The target is a DUF465 domain-containing protein from Chloroflexota; DUF marks a domain of unknown function. Its sequence, which may be one domain of a longer protein, is: MPVPAIASDRLVDLHNDLIHYDTVIANQMREYLRGNPINRHKLVIDTELEEALRSFKAETPAEVECRRELLRYKRRIDDVVRELLRVNDDRIVTK

The site is mostly helical. One stretch runs from His15 through Asp22, Ile25, Ala26 and Met29 to Leu33, and another from Leu70 through Tyr73, Arg76 and Val80 to Leu84. Met1 and Pro2, in a loop, lie at its edge. So the surface offers greasy patches set among charged residues of both signs.

The binder is a nanobody, a single antibody domain that usually grips through three loops, CDR1, CDR2 and CDR3. Its starting sequence is: QVQLVESGGGLVQAGGSLRLSCAASGATSKLFATTWFRQAPGKEREFVAAVYHFADITTYLPSVKGRFTISRDNAKNTVYLQMSSLKPEDTAVYYCGGNKLIGSLRAEDYDYWGQGTQVTVSS

Backbone model:
Amino acid sequence: MPVPAIASDRLVDLHNDLIHYDTVIANQMREYLRGNPINRHKLVIDTELEEALRSFKAETPAEVECRRELLRYKRRIDDVVRELLRVNDDRIVTK
Amino acid sequence: QVQLVESGGGLVQAGGSLRLSCAASGATSKLFATTWFRQAPGKEREFVAAVYHFADITTYLPSVKGRFTISRDNAKNTVYLQMSSLKPEDTAVYYCGGNKLIGSLRAEDYDYWGQGTQVTVSS
């Protein structure tokens, strides 16, 4: 999901924060798939990032669309966090 | 490195079905998700569906949800796209990509690509 060329510096920063969050969770997913212990304190829904996205004052139609797409992006990461927590709990129980 | 190879494309009548395959080989431990994109002539590449390898979490383009199903066979390192109720507007070259990010739908966030397989849906 691209950030518009005329996007504010704030919106670009929020996108970069999303990429960082994504990277952290992707690394945990890779460790899980390798059969390694995962770091549960990194499996936290980033509520501050969601608040920052929702409170961003979008002033153009392009910014409104971009904010909407960034929130969808965040939701996809959050879904993986929830599932990693669930399957890690199942792995512990069945051991 | 990771190699991705698509197969299963072809010519089919509207309303028909096809199953595409994306076979992965090489350093497949680097793949945690597999994504199908498609590109029709004169159009930009479009996200179609993704599956995350650890728990079969899936995401779909809204216009294909309910008609297409993405799935993974762990033993074969192969991801499938089952396409049903095909329409002429589904005509495109279908590509599978392996990404390093979870939530991005941008093609530039993908490290690995297959060669593509043509799907043509006639009326």

Residues are numbered straight along each chain, not by an antibody scheme. Everything said here about structure or binding comes from computation, and no laboratory measurement stands behind it. The starting design has no pose the modelling can vouch for, so early contacts are uncertain.

## Trial 1: Gly103Ser

Problem: Gly103 sits in the binder's CDR3. If Gly103Ser were made, would binding to the target suffer?

Solution: Yes, predicted binding would suffer, and the starting design remains the best design so far. Neither glycine nor serine has a dependable modelled position here, so the contacts cannot say why. The swap adds a small polar side chain where there was none, and perhaps this stretch of loop has little room for it.

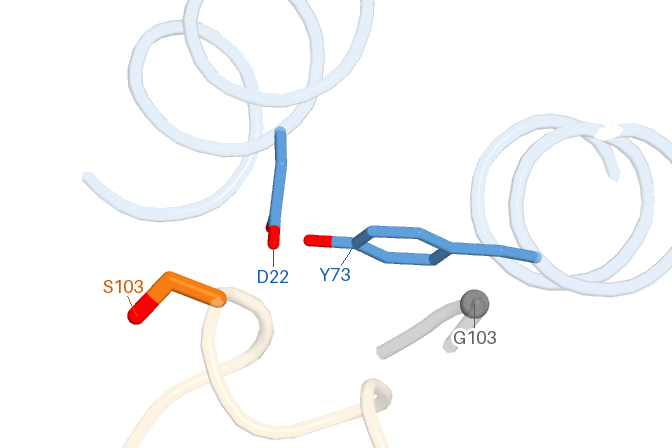
Close-up of Gly103Ser, with the old side chain in gray, the new one in orange, and the target's Asp22 and Tyr73 in blue. Dashes in these pictures mark polar contacts in a single prediction; the text follows the consensus of the predictions, so the two can differ.

## Trial 2: Ala55Tyr

Problem: Ala55 is in CDR2. Determine whether the Ala55Tyr variant retains, exceeds, or falls short of the binding of the best design so far.

Solution: It is predicted to fall short, and Ala55 stays. Once more there is no reliable placement before or after, so no contact explains the loss. What is certain is the change in size: a tiny side chain gives way to a large aromatic one, which may be too bulky here.

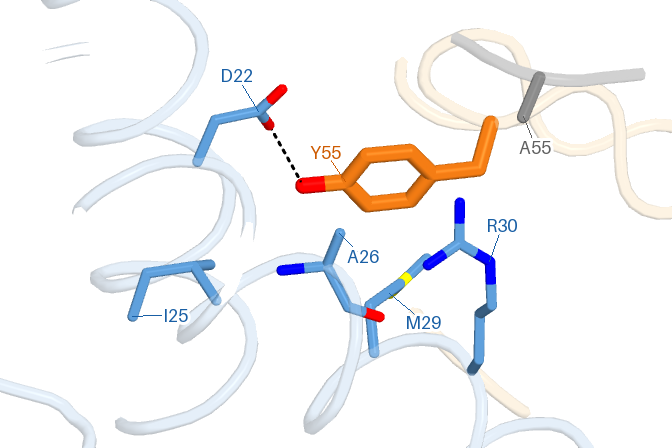
Close-up of Ala55Tyr near the target's Asp22, Ile25, Ala26, Met29 and Arg30.

## Trial 3: Ala55Pro

Problem: The same CDR2 position, now with proline. If we make Ala55Pro, do we lose affinity?

Solution: No, we gain it, according to the prediction, and Ala55Pro is carried forward. Alanine had no trustworthy contacts; Pro55 is modelled against the target's Val80 and Glu83. Proline is compact, nonpolar and rigid, so a plausible reading is that it covers Val80 and the carbon chain of Glu83 while holding the loop steady.

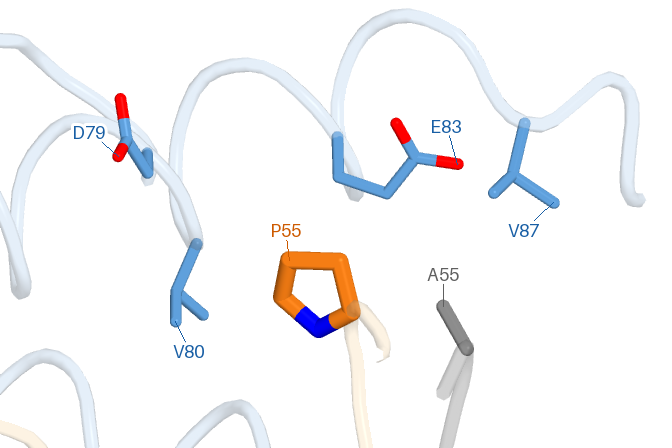
Close-up of Ala55Pro beside the target's Asp79, Val80, Glu83 and Val87.

## Trial 4: Leu101Arg

Problem: Leu101 lies in CDR3, and the best design so far now carries Pro55. Consider Leu101Arg. Does it raise, lower, or preserve binding to the target?

Solution: It lowers predicted binding by a wide margin, and Leu101 is kept. The leucine rests against the target's Asp22; the arginine has no reliable pose. Opposite charges attract, so arginine near an aspartate might sound appealing, yet that attraction is evidently not enough in the prediction. Perhaps the long, charged chain does not fit where the leucine sat.

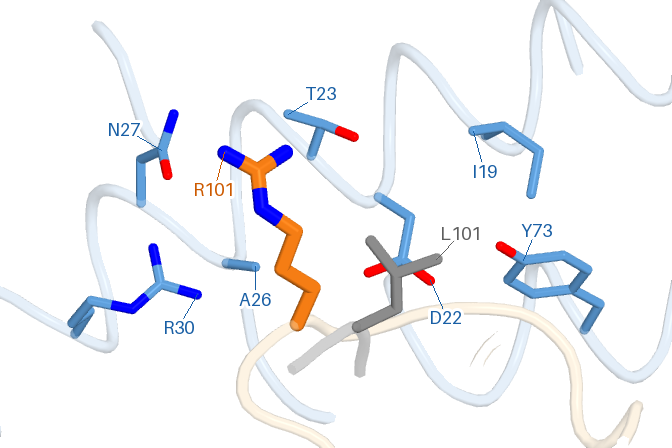
Close-up of Leu101Arg, laid onto the earlier design's pose, with the target's Ile19, Asp22, Thr23, Ala26, Asn27, Arg30 and Tyr73.

## Trial 5: Leu101Gly

Problem: Now take the side chain at 101 away altogether. If Leu101Gly were made, would binding to the target suffer?

Solution: Yes, predicted binding would suffer badly, and the swap is dropped. Leucine's contact with Asp22 comes from its side chain, and glycine has none to offer. The variant's own pose is unreliable, but the likely cause is simple: the nonpolar bulk is gone, and the loop is freer to move.

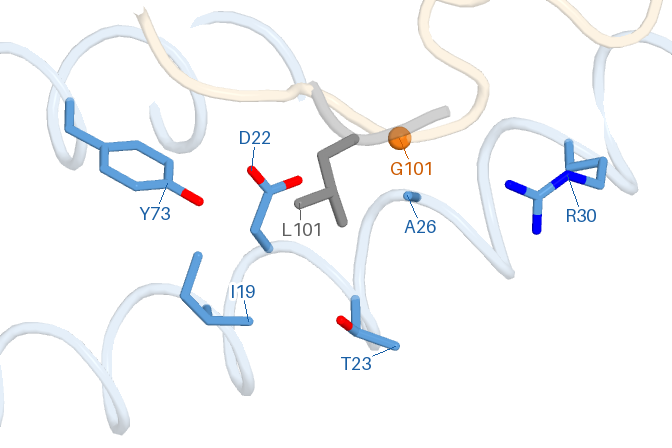
Close-up of Leu101Gly, laid onto the earlier design's pose, with the target's Ile19, Asp22, Thr23, Ala26, Arg30 and Tyr73.

## Trial 6: Gly103Ile

Problem: Back to Gly103 in CDR3, this time with a bulky nonpolar replacement. Determine whether the Gly103Ile variant retains, exceeds, or falls short of the binding of the best design so far.

Solution: It falls far short in the prediction, and Gly103 stays. In the current model the glycine's backbone hydrogen-bonds to the target's Asp22 and Arg76. Isoleucine has a backbone too, but its placement cannot be trusted. The added bulk may keep the loop from coming close enough for those bonds, which would also suit the loss seen with the smaller serine.

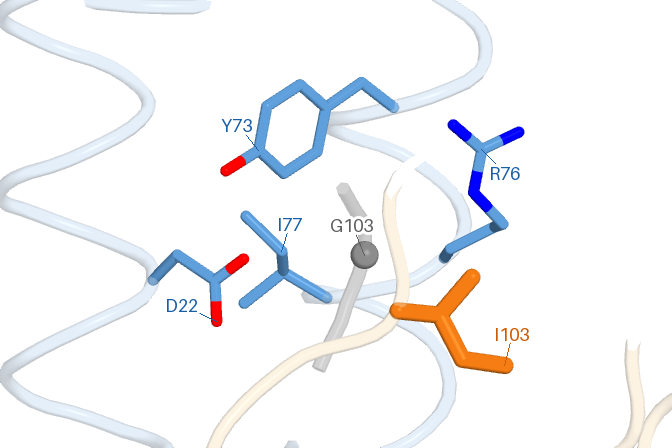
Close-up of Gly103Ile, laid onto the earlier design's pose, with the target's Asp22, Tyr73, Arg76 and Ile77.

## Trial 7: Tyr52Thr

Problem: Tyr52 is a large aromatic residue in CDR2. If we make Tyr52Thr, do we lose affinity?

Solution: Yes, predicted affinity falls steeply, and Tyr52 remains. The tyrosine lies against the target's Arg76, where an aromatic ring can sit favorably beside a positive charge. Threonine is much smaller and has no ring, so it probably cannot replace that contact; its own pose is unclear.

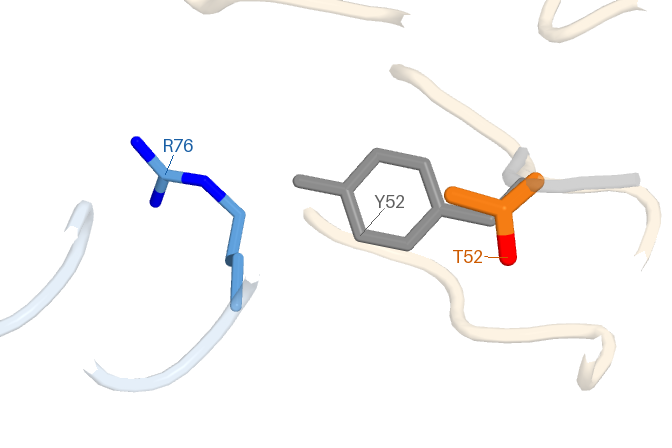
Close-up of Tyr52Thr, laid onto the earlier design's pose, with the target's Arg76.

## Trial 8: Pro55Arg

Problem: Return to position 55 in CDR2, now a proline. Consider Pro55Arg. Does it raise, lower, or preserve binding to the target?

Solution: It lowers predicted binding sharply, so Pro55 is retained. The proline touches the target's Val80 and Glu83. Arginine could in principle attract Glu83, but no dependable pose shows it doing so. Swapping a compact, rigid residue for a long, flexible, charged one seems to cost more than any such attraction returns.

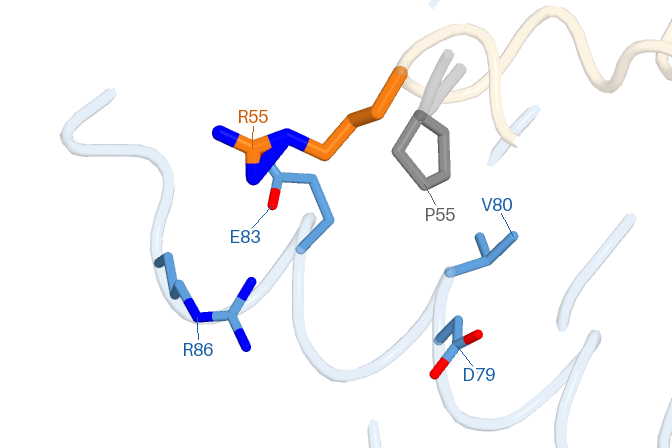
Close-up of Pro55Arg, laid onto the earlier design's pose, with the target's Asp79, Val80, Glu83 and Arg86.

## Trial 9: Tyr52Ser

Problem: What of an even smaller residue at position 52? If Tyr52Ser were made, would binding to the target suffer?

Solution: Yes, it would suffer greatly by the prediction, and the tyrosine stays. Serine, like threonine before it, has neither the size nor the ring that meets Arg76 in the model. No reliable pose exists for the serine, but losing the aromatic surface accounts for both results.

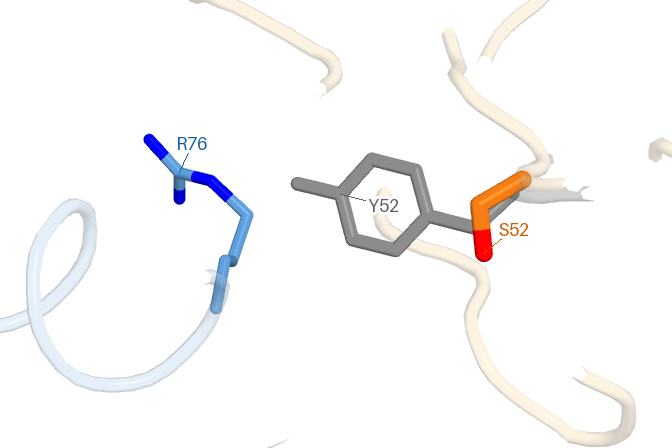
Close-up of Tyr52Ser, laid onto the earlier design's pose, with the target's Arg76.

## Trial 10: Pro55Trp

Problem: Try the largest side chain at position 55. Determine whether the Pro55Trp variant retains, exceeds, or falls short of the binding of the best design so far.

Solution: It is predicted to fall far short, and Pro55 holds its place. The proline's modelled contacts with Val80 and Glu83 have no trustworthy counterpart in the tryptophan variant. Tryptophan is nonpolar enough for Val80, so greasiness is not the obvious problem. Its size may be, as it may have been for tyrosine here.

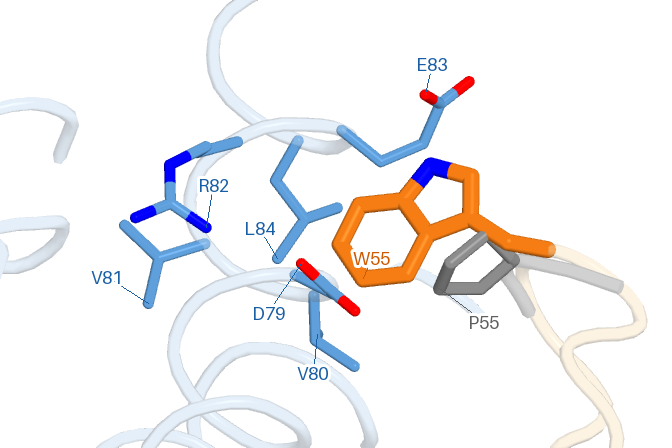
Close-up of Pro55Trp, laid onto the earlier design's pose, with the target's Asp79, Val80, Val81, Arg82, Glu83 and Leu84.

## Trial 11: Ile102Thr

Problem: Ile102 sits in CDR3, between Leu101 and Gly103. If we make Ile102Thr, do we lose affinity?

Solution: Yes, predicted affinity falls, and Ile102 is kept. Here the contacts look almost unchanged. Both residues bond to the target's Asp22 through the backbone and nestle among Ile25, Ala26 and Val80; threonine even adds a side-chain hydrogen bond to Asp22. So the contact list alone would mislead us. The likely cost is polarity: threonine brings a hydroxyl and less greasy surface to a nonpolar patch.

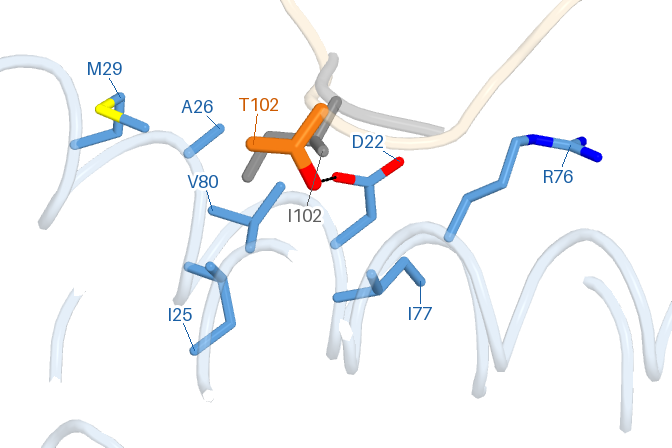
Close-up of Ile102Thr among the target's Asp22, Ile25, Ala26, Met29, Arg76, Ile77 and Val80.

## Trial 12: Leu101Ser

Problem: Position 101 in CDR3 again, with a small polar residue. Consider Leu101Ser. Does it raise, lower, or preserve binding to the target?

Solution: It lowers predicted binding, plainly though not as drastically as arginine or glycine did, and the leucine remains. Leu101 touches Asp22; the serine's position is uncertain. Serine could hydrogen-bond with an aspartate, but it lacks leucine's nonpolar bulk, and that bulk seems to matter more.

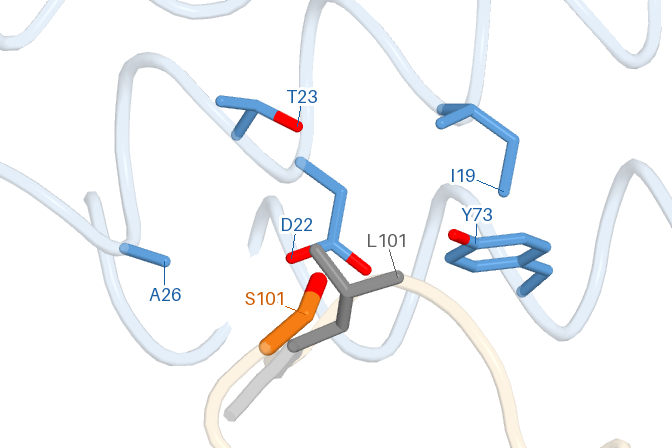
Close-up of Leu101Ser, laid onto the earlier design's pose, with the target's Ile19, Asp22, Thr23, Ala26 and Tyr73.

## Trial 13: Pro55Leu

Problem: Leucine is nonpolar, like proline, but more flexible. If Pro55Leu were made, would binding to the target suffer?

Solution: Yes, predicted binding would suffer heavily, and Pro55 stays. The proline's contacts with Val80 and Glu83 are not reliably replaced. Since leucine is greasy too, nonpolar character alone does not seem to suffice at this position; proline's compactness and rigidity are the better guess.

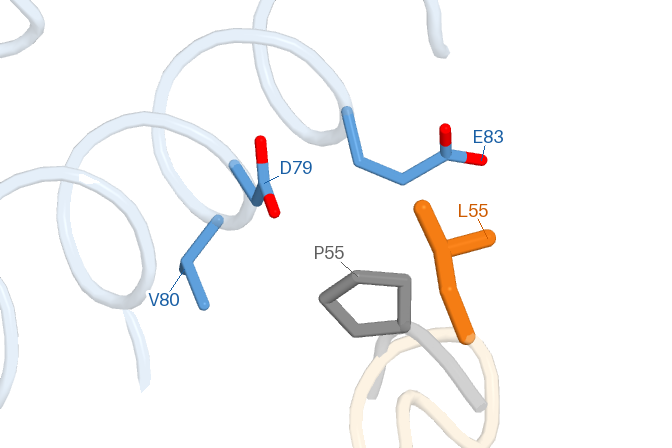
Close-up of Pro55Leu, laid onto the earlier design's pose, with the target's Asp79, Val80 and Glu83.

## Trial 14: Leu101Ile

Problem: Leucine and isoleucine have the same atoms, branched differently. Determine whether the Leu101Ile variant retains, exceeds, or falls short of the binding of the best design so far.

Solution: It falls far short, says the prediction, and Leu101 is kept. The leucine's contact with Asp22 gives way to an uncertain pose. Size and greasiness are nearly equal, so the difference in shape is the natural suspect, though the contacts do not prove it.

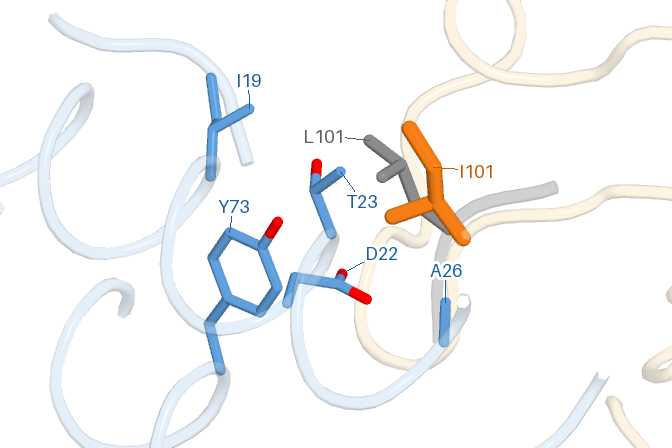
Close-up of Leu101Ile near the target's Ile19, Asp22, Thr23, Ala26 and Tyr73.

## Trial 15: Phe54Val

Problem: Phe54 is a neighbor of Pro55 in CDR2. If we make Phe54Val, do we lose affinity?

Solution: No, affinity is predicted to rise, and Phe54Val joins Ala55Pro in the best design so far. Yet the phenylalanine touches the target's Met29, Tyr32, Glu83 and Leu84, while the valine keeps only Tyr32. Position 54 itself gives no reason for a gain. Elsewhere, the binder's Tyr52 now also reaches Val80; perhaps the smaller valine lets the loop settle differently.

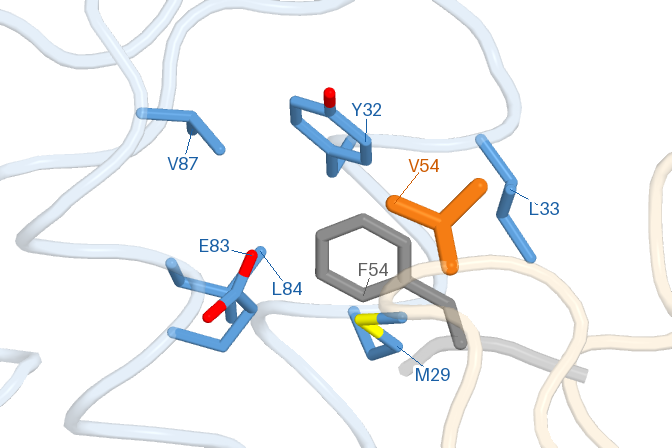
Close-up of Phe54Val beside the target's Met29, Tyr32, Leu33, Glu83, Leu84 and Val87.

## Trial 16: Leu101Ile

Problem: The same swap meets a new background, with Val54 and Pro55 both in place. Consider Leu101Ile. Does it raise, lower, or preserve binding to the target?

Solution: It lowers predicted binding by a large margin, and the leucine stays. Leu101 now rests against Thr23 as well as Asp22, and isoleucine again has no dependable pose. The changed CDR2 does not make the other branching acceptable.

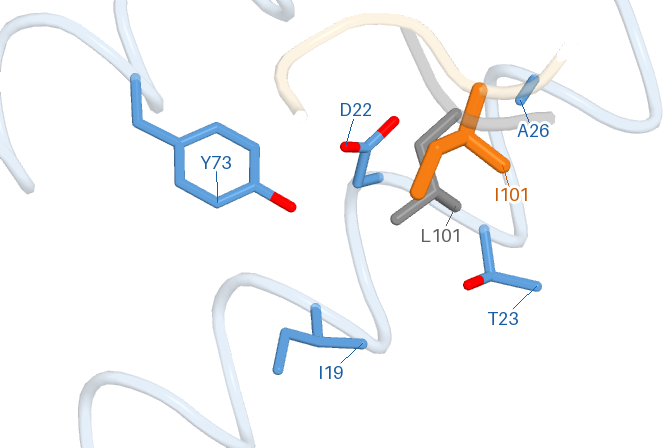
Close-up of Leu101Ile, tried with Val54 and Pro55 present, near the target's Ile19, Asp22, Thr23, Ala26 and Tyr73.

## Trial 17: Ser104Gly

Problem: Ser104 follows Gly103 in CDR3. If Ser104Gly were made, would binding to the target suffer?

Solution: No, predicted binding would improve, and Ser104Gly is carried forward. Locally it looks like a loss: the serine's backbone hydrogen bond to Asp22 disappears, and the glycine only grazes Asp22 and Tyr73. Elsewhere the binder's Glu44 gains Met1 and Pro2, and Phe47 gains Arg76, while Pro55 gives up Val80 and Leu105 gives up Arg76. Glycine's flexibility may allow this resettling, but the contacts do not settle the matter.

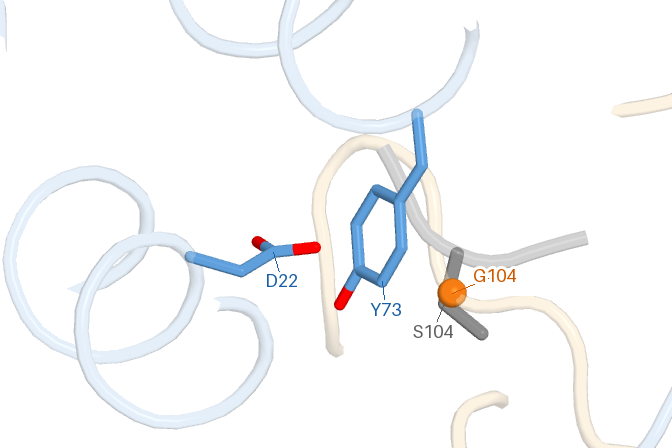
Close-up of Ser104Gly beside the target's Asp22 and Tyr73.

## Trial 18: Leu101Trp

Problem: Position 101 has yet to see a large aromatic residue. Determine whether the Leu101Trp variant retains, exceeds, or falls short of the binding of the best design so far.

Solution: It falls far short in the prediction, and Leu101 remains. The leucine's contacts with Asp22 and Thr23 are not dependably replaced. Tryptophan supplies plenty of nonpolar surface, so its much greater bulk is the likelier trouble.

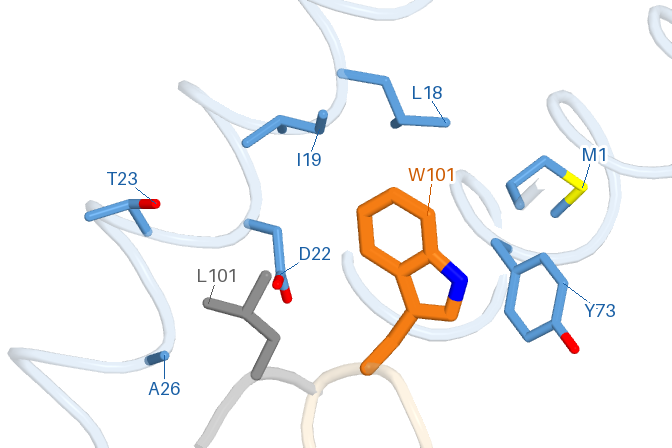
Close-up of Leu101Trp near the target's Met1, Leu18, Ile19, Asp22, Thr23, Ala26 and Tyr73.

## Trial 19: Leu101Ile

Problem: With Gly104 now next door but two in CDR3, isoleucine returns. If we make Leu101Ile, do we lose affinity?

Solution: Yes, predicted affinity drops severely, and the leucine is kept. The picture is familiar: Leu101 meets Asp22 and Thr23, and isoleucine has no trustworthy placement. The result holds across three backgrounds, which strengthens the case that side-chain shape matters here.

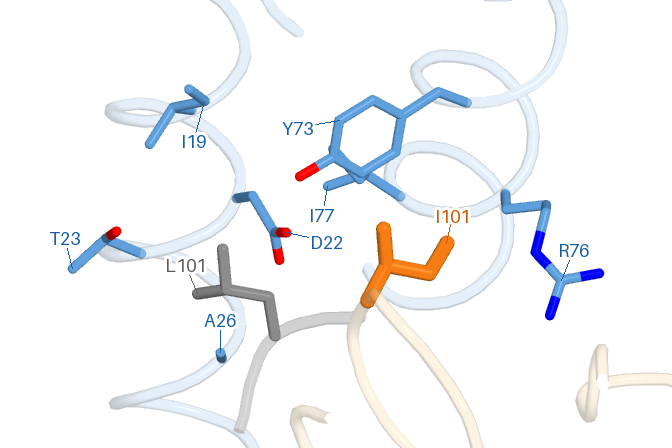
Close-up of Leu101Ile, tried with Gly104 present, near the target's Ile19, Asp22, Thr23, Ala26, Tyr73, Arg76 and Ile77.

## What this target wants from a binder

The overall best is the design from trial 17, which carries Phe54Val + Ala55Pro + Ser104Gly. It is predicted to bind far better than the start, with moderate confidence in its modelled interface. Its sequence is: QVQLVESGGGLVQAGGSLRLSCAASGATSKLFATTWFRQAPGKEREFVAAVYHVPDITTYLPSVKGRFTISRDNAKNTVYLQMSSLKPEDTAVYYCGGNKLIGGLRAEDYDYWGQGTQVTVSS

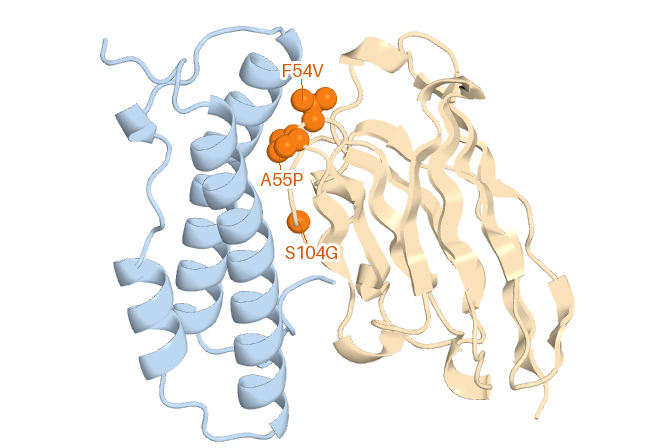
The whole final complex, with the target in pale blue, the binder in pale orange, and the side chains that differ from the start as orange spheres.

The predictions favor a CDR3 that lies closely along the helices. At its center, Ile102 fills a greasy patch formed by Ile25, Ala26, Met29, Ile77 and Val80, and a nonpolar side chain is preferred there over threonine. Position 101 favors leucine itself, against Asp22 and Thr23: arginine, glycine, serine, isoleucine and tryptophan all do worse. Position 103 favors glycine, whose backbone bonds to Asp22 and Arg76; both serine and isoleucine cost binding. Glycine is also favored over serine at 104, for reasons that remain unclear.

In CDR2, the predictions favor a large aromatic residue at 52, which meets Met29 and Val80 in the final model, over small polar ones. Position 55 favors compact, rigid proline, now against Glu83 and Leu84, over alanine and over arginine, tryptophan and leucine; tyrosine also fell short of the original alanine. At 54, valine beats phenylalanine, though only that one swap speaks to it.

What is best avoided, then, is bulk at 55 and 103, loss of the ring at 52, and any charge placed at 55 or 101 merely because an acidic residue lies nearby. The broader lesson is that counting contacts is not enough: Ile102Thr adds one and is predicted to lose, while Phe54Val gives up several and is predicted to gain.